Tuning a minibinder against penicillinase repressor

The target is the penicillinase repressor from Lacticaseibacillus, possibly just one domain of it.

Target sequence: MTRKIKITRREEDILHVLWDSDEPLAANQVAAKTDISMNTVQSVLRKLLKGEFIRVEHIGYSGTVLTREYVANITEEDYYATLISKSALKALAANFISRDAEKDDLQDLAKLIDEQK

Starting binder sequence: MTKEELFEEILAEAREAFKRDPSPEVPLQIAAEMKRRFRERGFRLSDEERRAYFRRIFRAWSRARFQ

Predicted complex (target, then binder):
């Protein structure tokens, strides 16, 4: 059975750190930019890596220890677009009684998402 | 009123709207309203500015989903 990974508030906060960075970040660099403990940051990075929200871009050194450096796979805009598109389809289906109106509303919504990018 | 001051007003209204209705069409409505109110005041939005403002709206909406 395949389950989609649900992103929590703290996990999204870590994605924001990666999206805001011009460079790949190691776990300690991510922790330094948040109020999240290093143990939690490492756990979240493992989860995000498994879900393919992030990837290892570079493996470098922190002193003598090999250290993974991460980047986001998905852009911030694309992340929100997947959330909005799914929820918007659901909301539109629930609120309309006409198939043609539902179709037109979905097309208008997709266009608005593209224009806002 | 500056662009930033107008946007902060819109964002405050958006946060209240998200509390009342967290559905995904609300942030899109706020984004359209922002574009309308900027046009009314003669403010221009570069593509970069528009994307930055839209990110701030969508970040606020996304966080409201966890509340």
């Amino acid at each position: 059975m395949t389950r989609k990974i649900k992103i929590t508030r703290r996990e999204e906060d870590i994605l924001h750190v990666l999206w805001d960075s011009d460079e790949p970040l190691a776990a300690n660099q991510v922790a330094a930019k948040t109020d999240i403990s290093m143990n939690t940051v490492q756990s979240v990075l493992r989860k995000l890596l498994k879900g393919e929200f992030i990837r290892v871009e570079h493996i470098g050194y922190s002193g003598t220890v090999l250290t993974r450096e991460y980047v986001a796979n998905i852009t911030e805009e694309d992340y929100y677009a997947t959330l909005i598109s799914k929820s918007a389809l659901k909301a539109l289906a629930a609120n309309f009684i006409s198939r043609d109106a539902e179709k037109d509303d979905l097309q208008d919504l997709a266009k608005l998402i593209d224009e806002q990018k | 009123m500056t662009k930033e001051e107008l946007f902060e007003e819109i964002l405050a209204e958006a946060r209240e709207a998200f509390k009342r209705d967290p559905s995904p069409e609300v942030p899109l409505q706020i984004a359209a309203e922002m574009k309308r109110r900027f046009r009314e005041r003669g403010f221009r939005l570069s593509d970069e500015e528009r994307r930055a403002y839209f990110r701030r709206i969508f970040r606020a909406w996304s966080r409201a989903r966890f509340q």

All structures and binding effects here are predicted rather than measured, so experiments might show something different.

Q: What does F54K, in the binder's third helix, do?

A: Predicted affinity rises, and the mutation is kept. The phenylalanine has no lasting contact with the target, whereas lysine forms a salt bridge with target D108, a likely source of the gain. Binder E25 and L28 also settle against target A88.

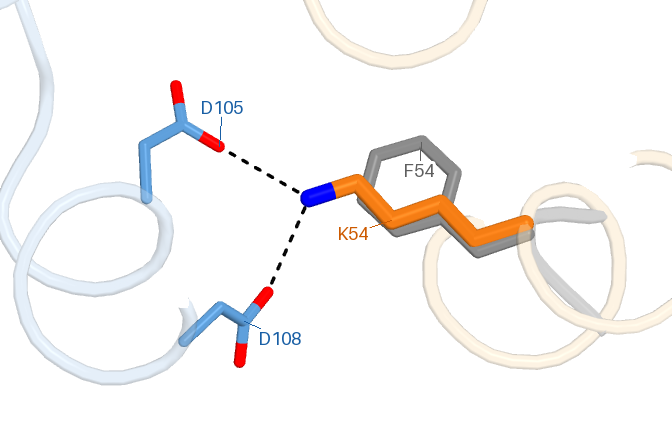
F54K near target D105 and D108, with the old binder overlaid on the new pose, the old side chain gray, the new one orange and target residues blue. The close-ups each come from a single predicted structure, whose polar contacts are dashed; the description keeps to bonds found in a majority of the models.

Q: What about K54R together with R59E, on the same helix?

A: Predicted affinity falls sharply, and the mutant has no reliable placement on the target. Binder R59 had touched target H16 and paired with D20 and E76. Glutamate would probably repel those acids, though its effect cannot be separated from that of K54R.

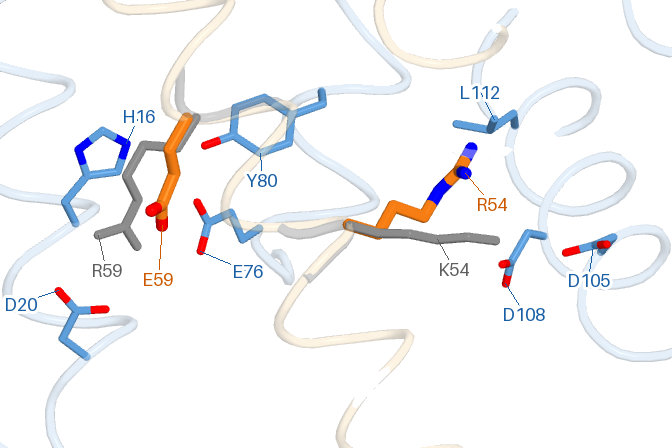
K54R and R59E overlaid on the earlier pose, with target residues including H16, D20, E76 and D108.

Q: How does K35Y, in the second helix, fare?

A: It is predicted to improve binding greatly and is carried forward. Lysine paired with target E102, while tyrosine lies against target D108 and L112. Binder R39 gains contact with target D104 and salt bridges to D105 and D108, as binder R50 and K54 let go of D108. Both the ring's packing and the rearranged charge pairs may contribute.

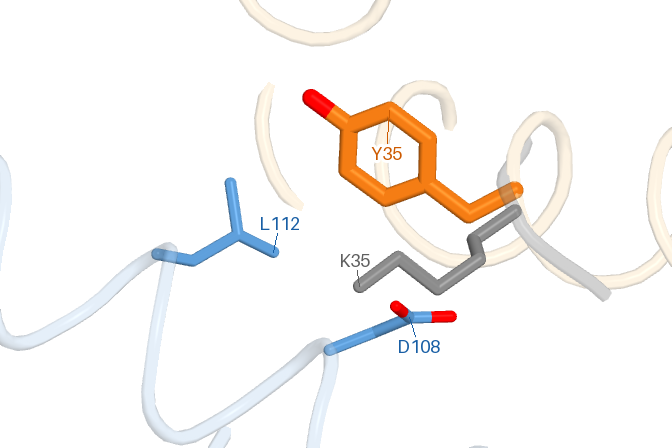
K35Y beside target D108 and L112, with the old binder overlaid on the new pose.

Q: What happens with R41E in the second helix and F66N in the third?

A: The pair is predicted to be very harmful. Binder position 41 has no stable target contact either way. Binder F66 rests on target T8, R9 and E12, whereas asparagine touches R9 and hydrogen-bonds to E12 but loses T8. Losing the ring is a plausible cause, though this mutant does not isolate it.

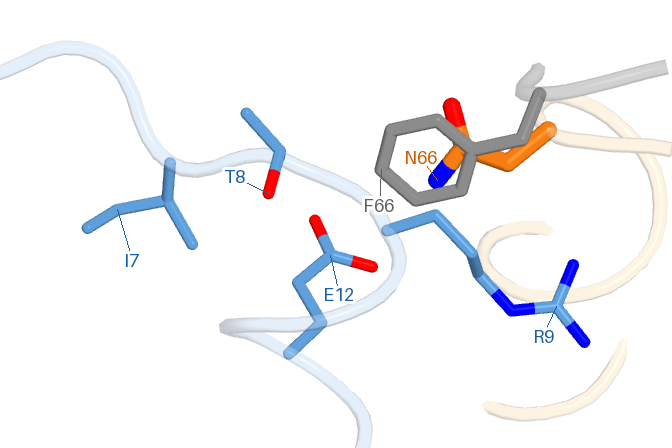
F66N with target I7, T8, R9 and E12.

Q: What follows from R39N, in the second helix?

A: Predicted affinity drops steeply. Arginine lay against target D104 and paired with D105 and D108, and the shorter, neutral asparagine holds none of them. Packing on target A88 and F96 is also lost, suggesting that R39 steadies the wider interface.

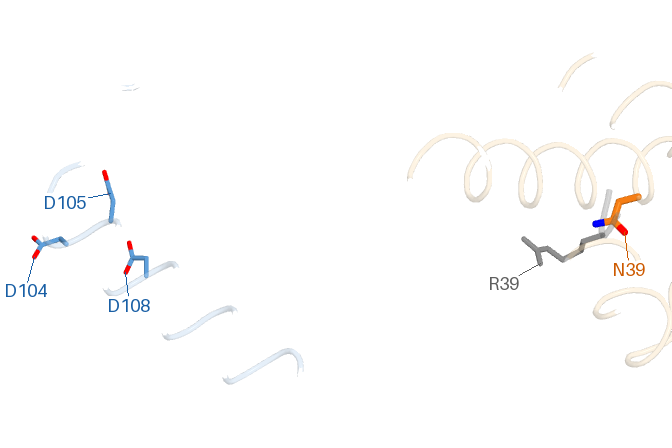
R39N with target D104, D105 and D108.

Q: And R55H, in the third helix?

A: This is predicted to impair binding severely, leaving no dependable bound arrangement. Arginine touched target E76 and formed a salt bridge with E77. Histidine is shorter and mostly uncharged, so it probably suits these acids poorly.

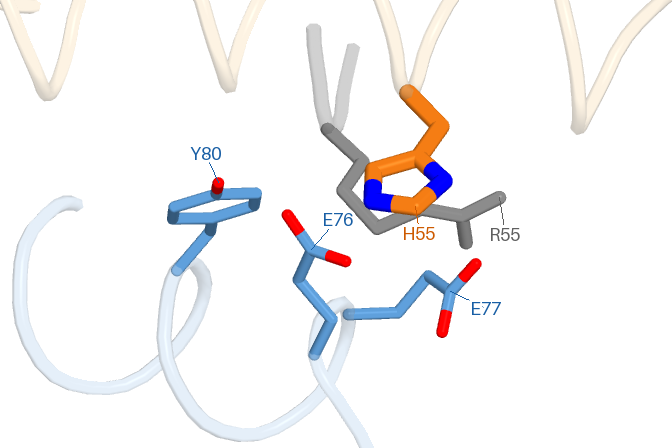
R55H with target E76, E77 and Y80.

Q: What is the effect of F66I, near the binder's end?

A: Predicted affinity falls. Isoleucine keeps the contacts with target R9 and E12 but not T8. A branched hydrophobic side chain seems to replace the broad ring only in part.

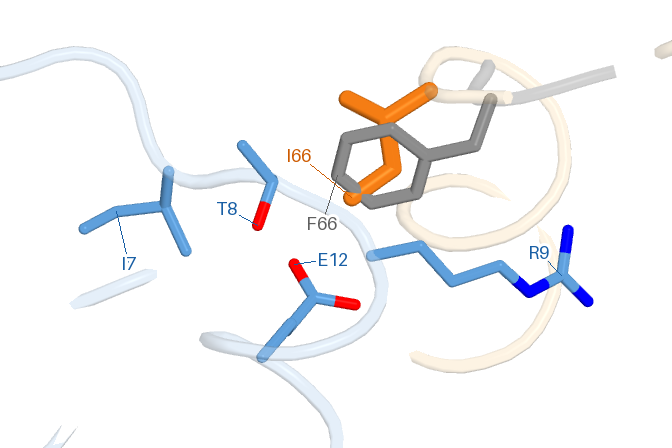
F66I beside target I7, T8, R9 and E12.

Q: How does the binder respond to R39A?

A: The mutation is predicted to be very harmful. Alanine loses arginine's contacts with target D104, D105 and D108, the binder shifts, and packing on target A88 and F96 is lost again. As with asparagine, the missing long, positive side chain is the likely cause.

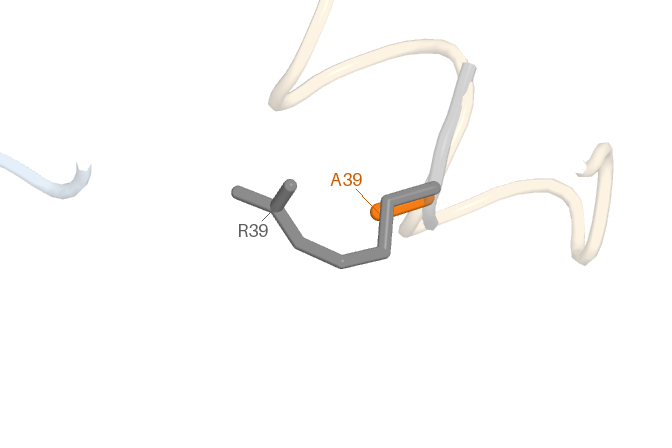
R39A, with the old binder overlaid on the new pose and no target residue near enough to draw.

Q: What if Y35E is combined with D47S, in the third helix?

A: Predicted affinity falls a long way. Binder Y35 lay against target D108 and L112, and binder D47 paired with target K111, but neither replacement keeps a partner. Binder R39 also loses its bridge to D108. Glutamate may be unwelcome near the target's acids, but either mutation could be responsible.

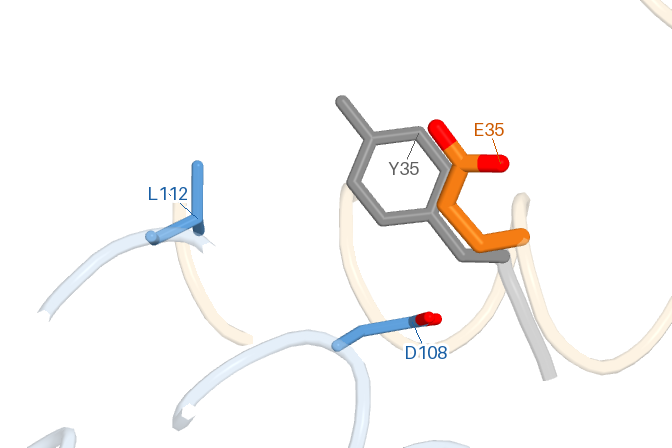
Y35E with target D108 and L112.

Q: What do R51K and R59K do together in the third helix?

A: They are predicted to be helpful, and both join the best design so far. Binder position 51 goes from grazing target E77 and E115 to grazing only E115. Binder K59 still touches target H16 but lacks arginine's bridges to D20 and E76. Binder R63 gains a bridge to target E12 while nearing the like-charged R9. These contacts do not readily explain the gain, and neither mutation can be credited alone.

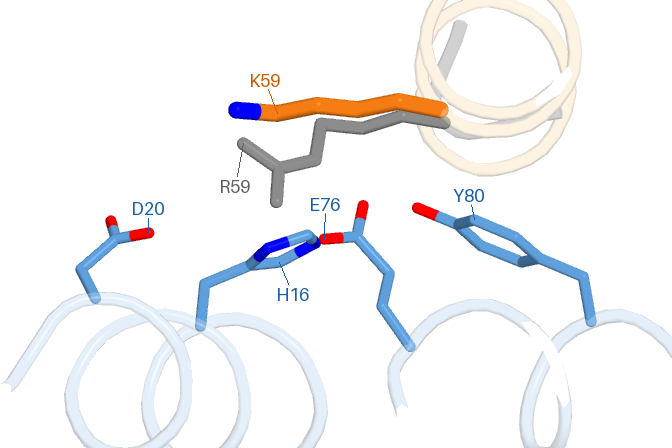
R59K with target H16, D20, E76 and Y80.

Q: How does K54I compare with the best design so far?

A: It is predicted to impair binding greatly. By this stage, binder K54 rests on target L112 and pairs with E115, and isoleucine keeps only the packing. Binder Y35 also loses target L112, and binder R39 loses packing on target D104 and its bridge to D108. Since phenylalanine also fares worse than lysine, the charge probably matters here.

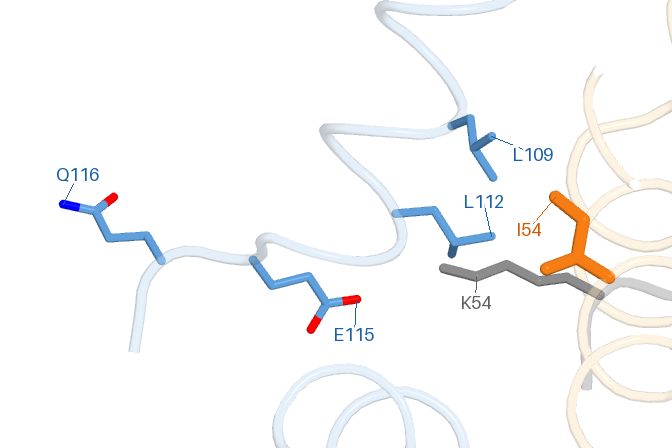
K54I with target L109, L112, E115 and Q116.

Q: What comes of F58M, in the third helix?

A: Predicted affinity rises, and the mutation is kept. Methionine touches target Y80 and I84 just as phenylalanine did, while binder L28 moves from target A88 and L89 to L92. A flexible side chain may fit this hydrophobic surface better, though the contacts alone do not show why.

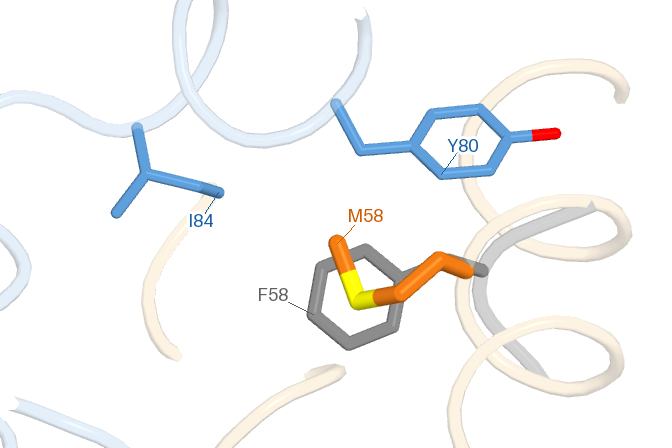
F58M with target Y80 and I84.

Q: What does Y35I do?

A: Predicted affinity falls sharply. Tyrosine covered target D108 and L112, whereas isoleucine only brushes D108, and binder R39 stops packing against target D104. Hydrophobicity alone appears insufficient without the ring's reach and flat face.

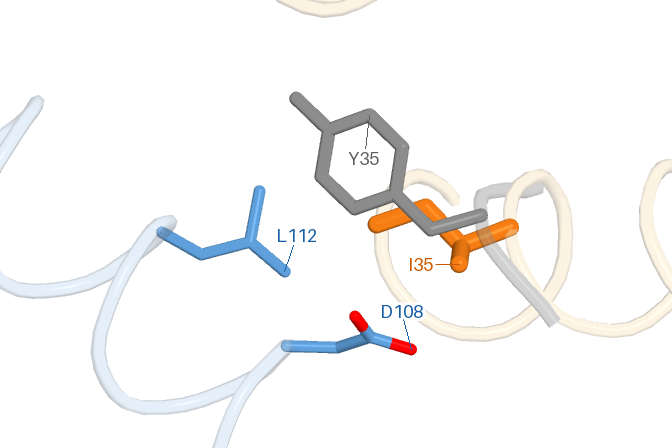
Y35I beside target D108 and L112.

Q: What about A32I, in the second helix?

A: It is predicted to be harmless but no real help, so alanine stays. Alanine touches target F96, and isoleucine also reaches D105, L109 and L112. There seems to be room for a larger side chain, but extra contact need not raise predicted affinity.

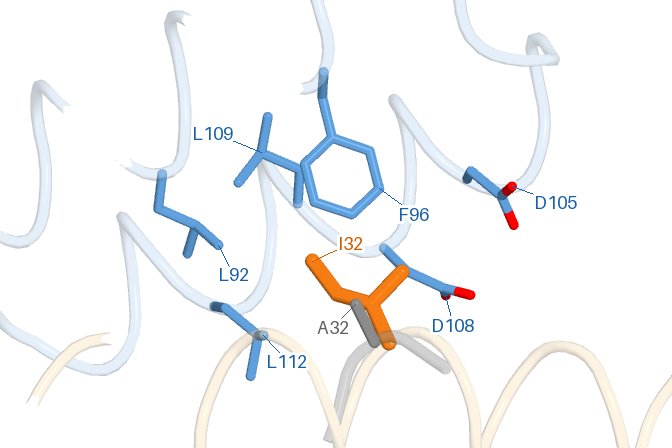
A32I with target L92, F96, D105, D108, L109 and L112.

Q: How does F66A fare?

A: It is predicted to be very harmful. Alanine keeps target R9 but loses T8 and E12, and binder R65 loses its bridge to E12. The milder loss with isoleucine suggests that nonpolar bulk matters here.

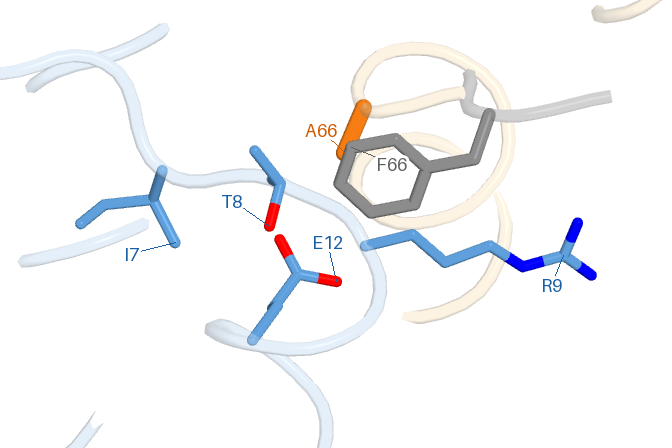
F66A near target I7, T8, R9 and E12.

Q: What happens with Q29M and R39D, both in the second helix?

A: Predicted affinity drops steeply, and how the mutant would sit on the target is uncertain. Binder Q29 had touched target L92, and binder R39 had paired with target D104, D105 and D108. Aspartate would probably repel that patch, in keeping with the other losses at position 39, but Q29M may contribute too.

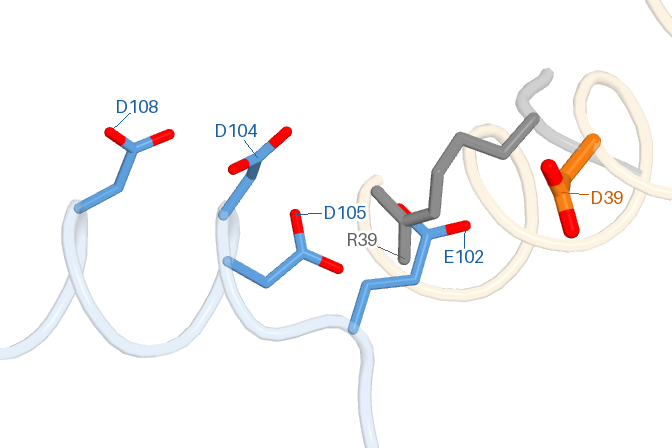
R39D with target E102, D104, D105 and D108.

The best design overall carries K35Y, R51K, F54K, F58M and R59K. It is predicted to bind far better than the starting design, with a confidently modelled interface.

Final binder sequence: MTKEELFEEILAEAREAFKRDPSPEVPLQIAAEMYRRFRERGFRLSDEERKAYKRRIMKAWSRARFQ

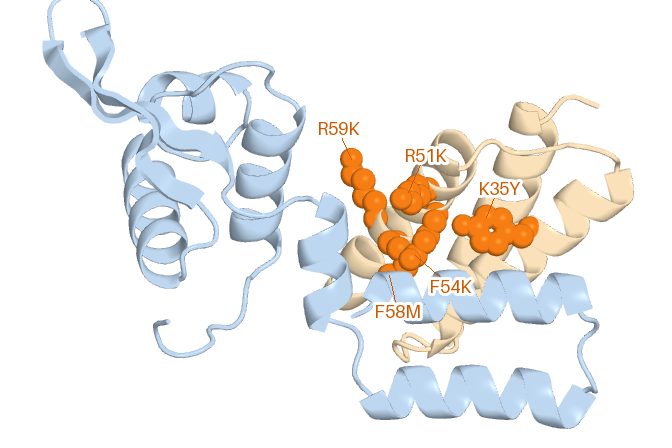
The whole final complex, with the target pale blue, the binder pale orange and side chains that differ from the start as orange spheres.

Against this target, the predictions favor long, positive side chains facing its acidic patches: binder R39 at target D104, D105 and D108, binder K54 at target E115, and binder R55 at target E76 and E77. Lysines at binder positions 51 and 59 are favored over arginines as a pair, even though salt bridges are given up.

For packing, the predictions favor aromatic rings at binder position 35, against target D108 and L112, and at position 66, against target T8, R9 and E12. Methionine is preferred to phenylalanine at position 58, over target Y80 and I84, while position 32 accepts alanine or isoleucine. They argue against removing the positive charge at binder positions 39, 54 or 55, trading the rings at 35 and 66 for smaller side chains and, less certainly, placing acids opposite the target's own.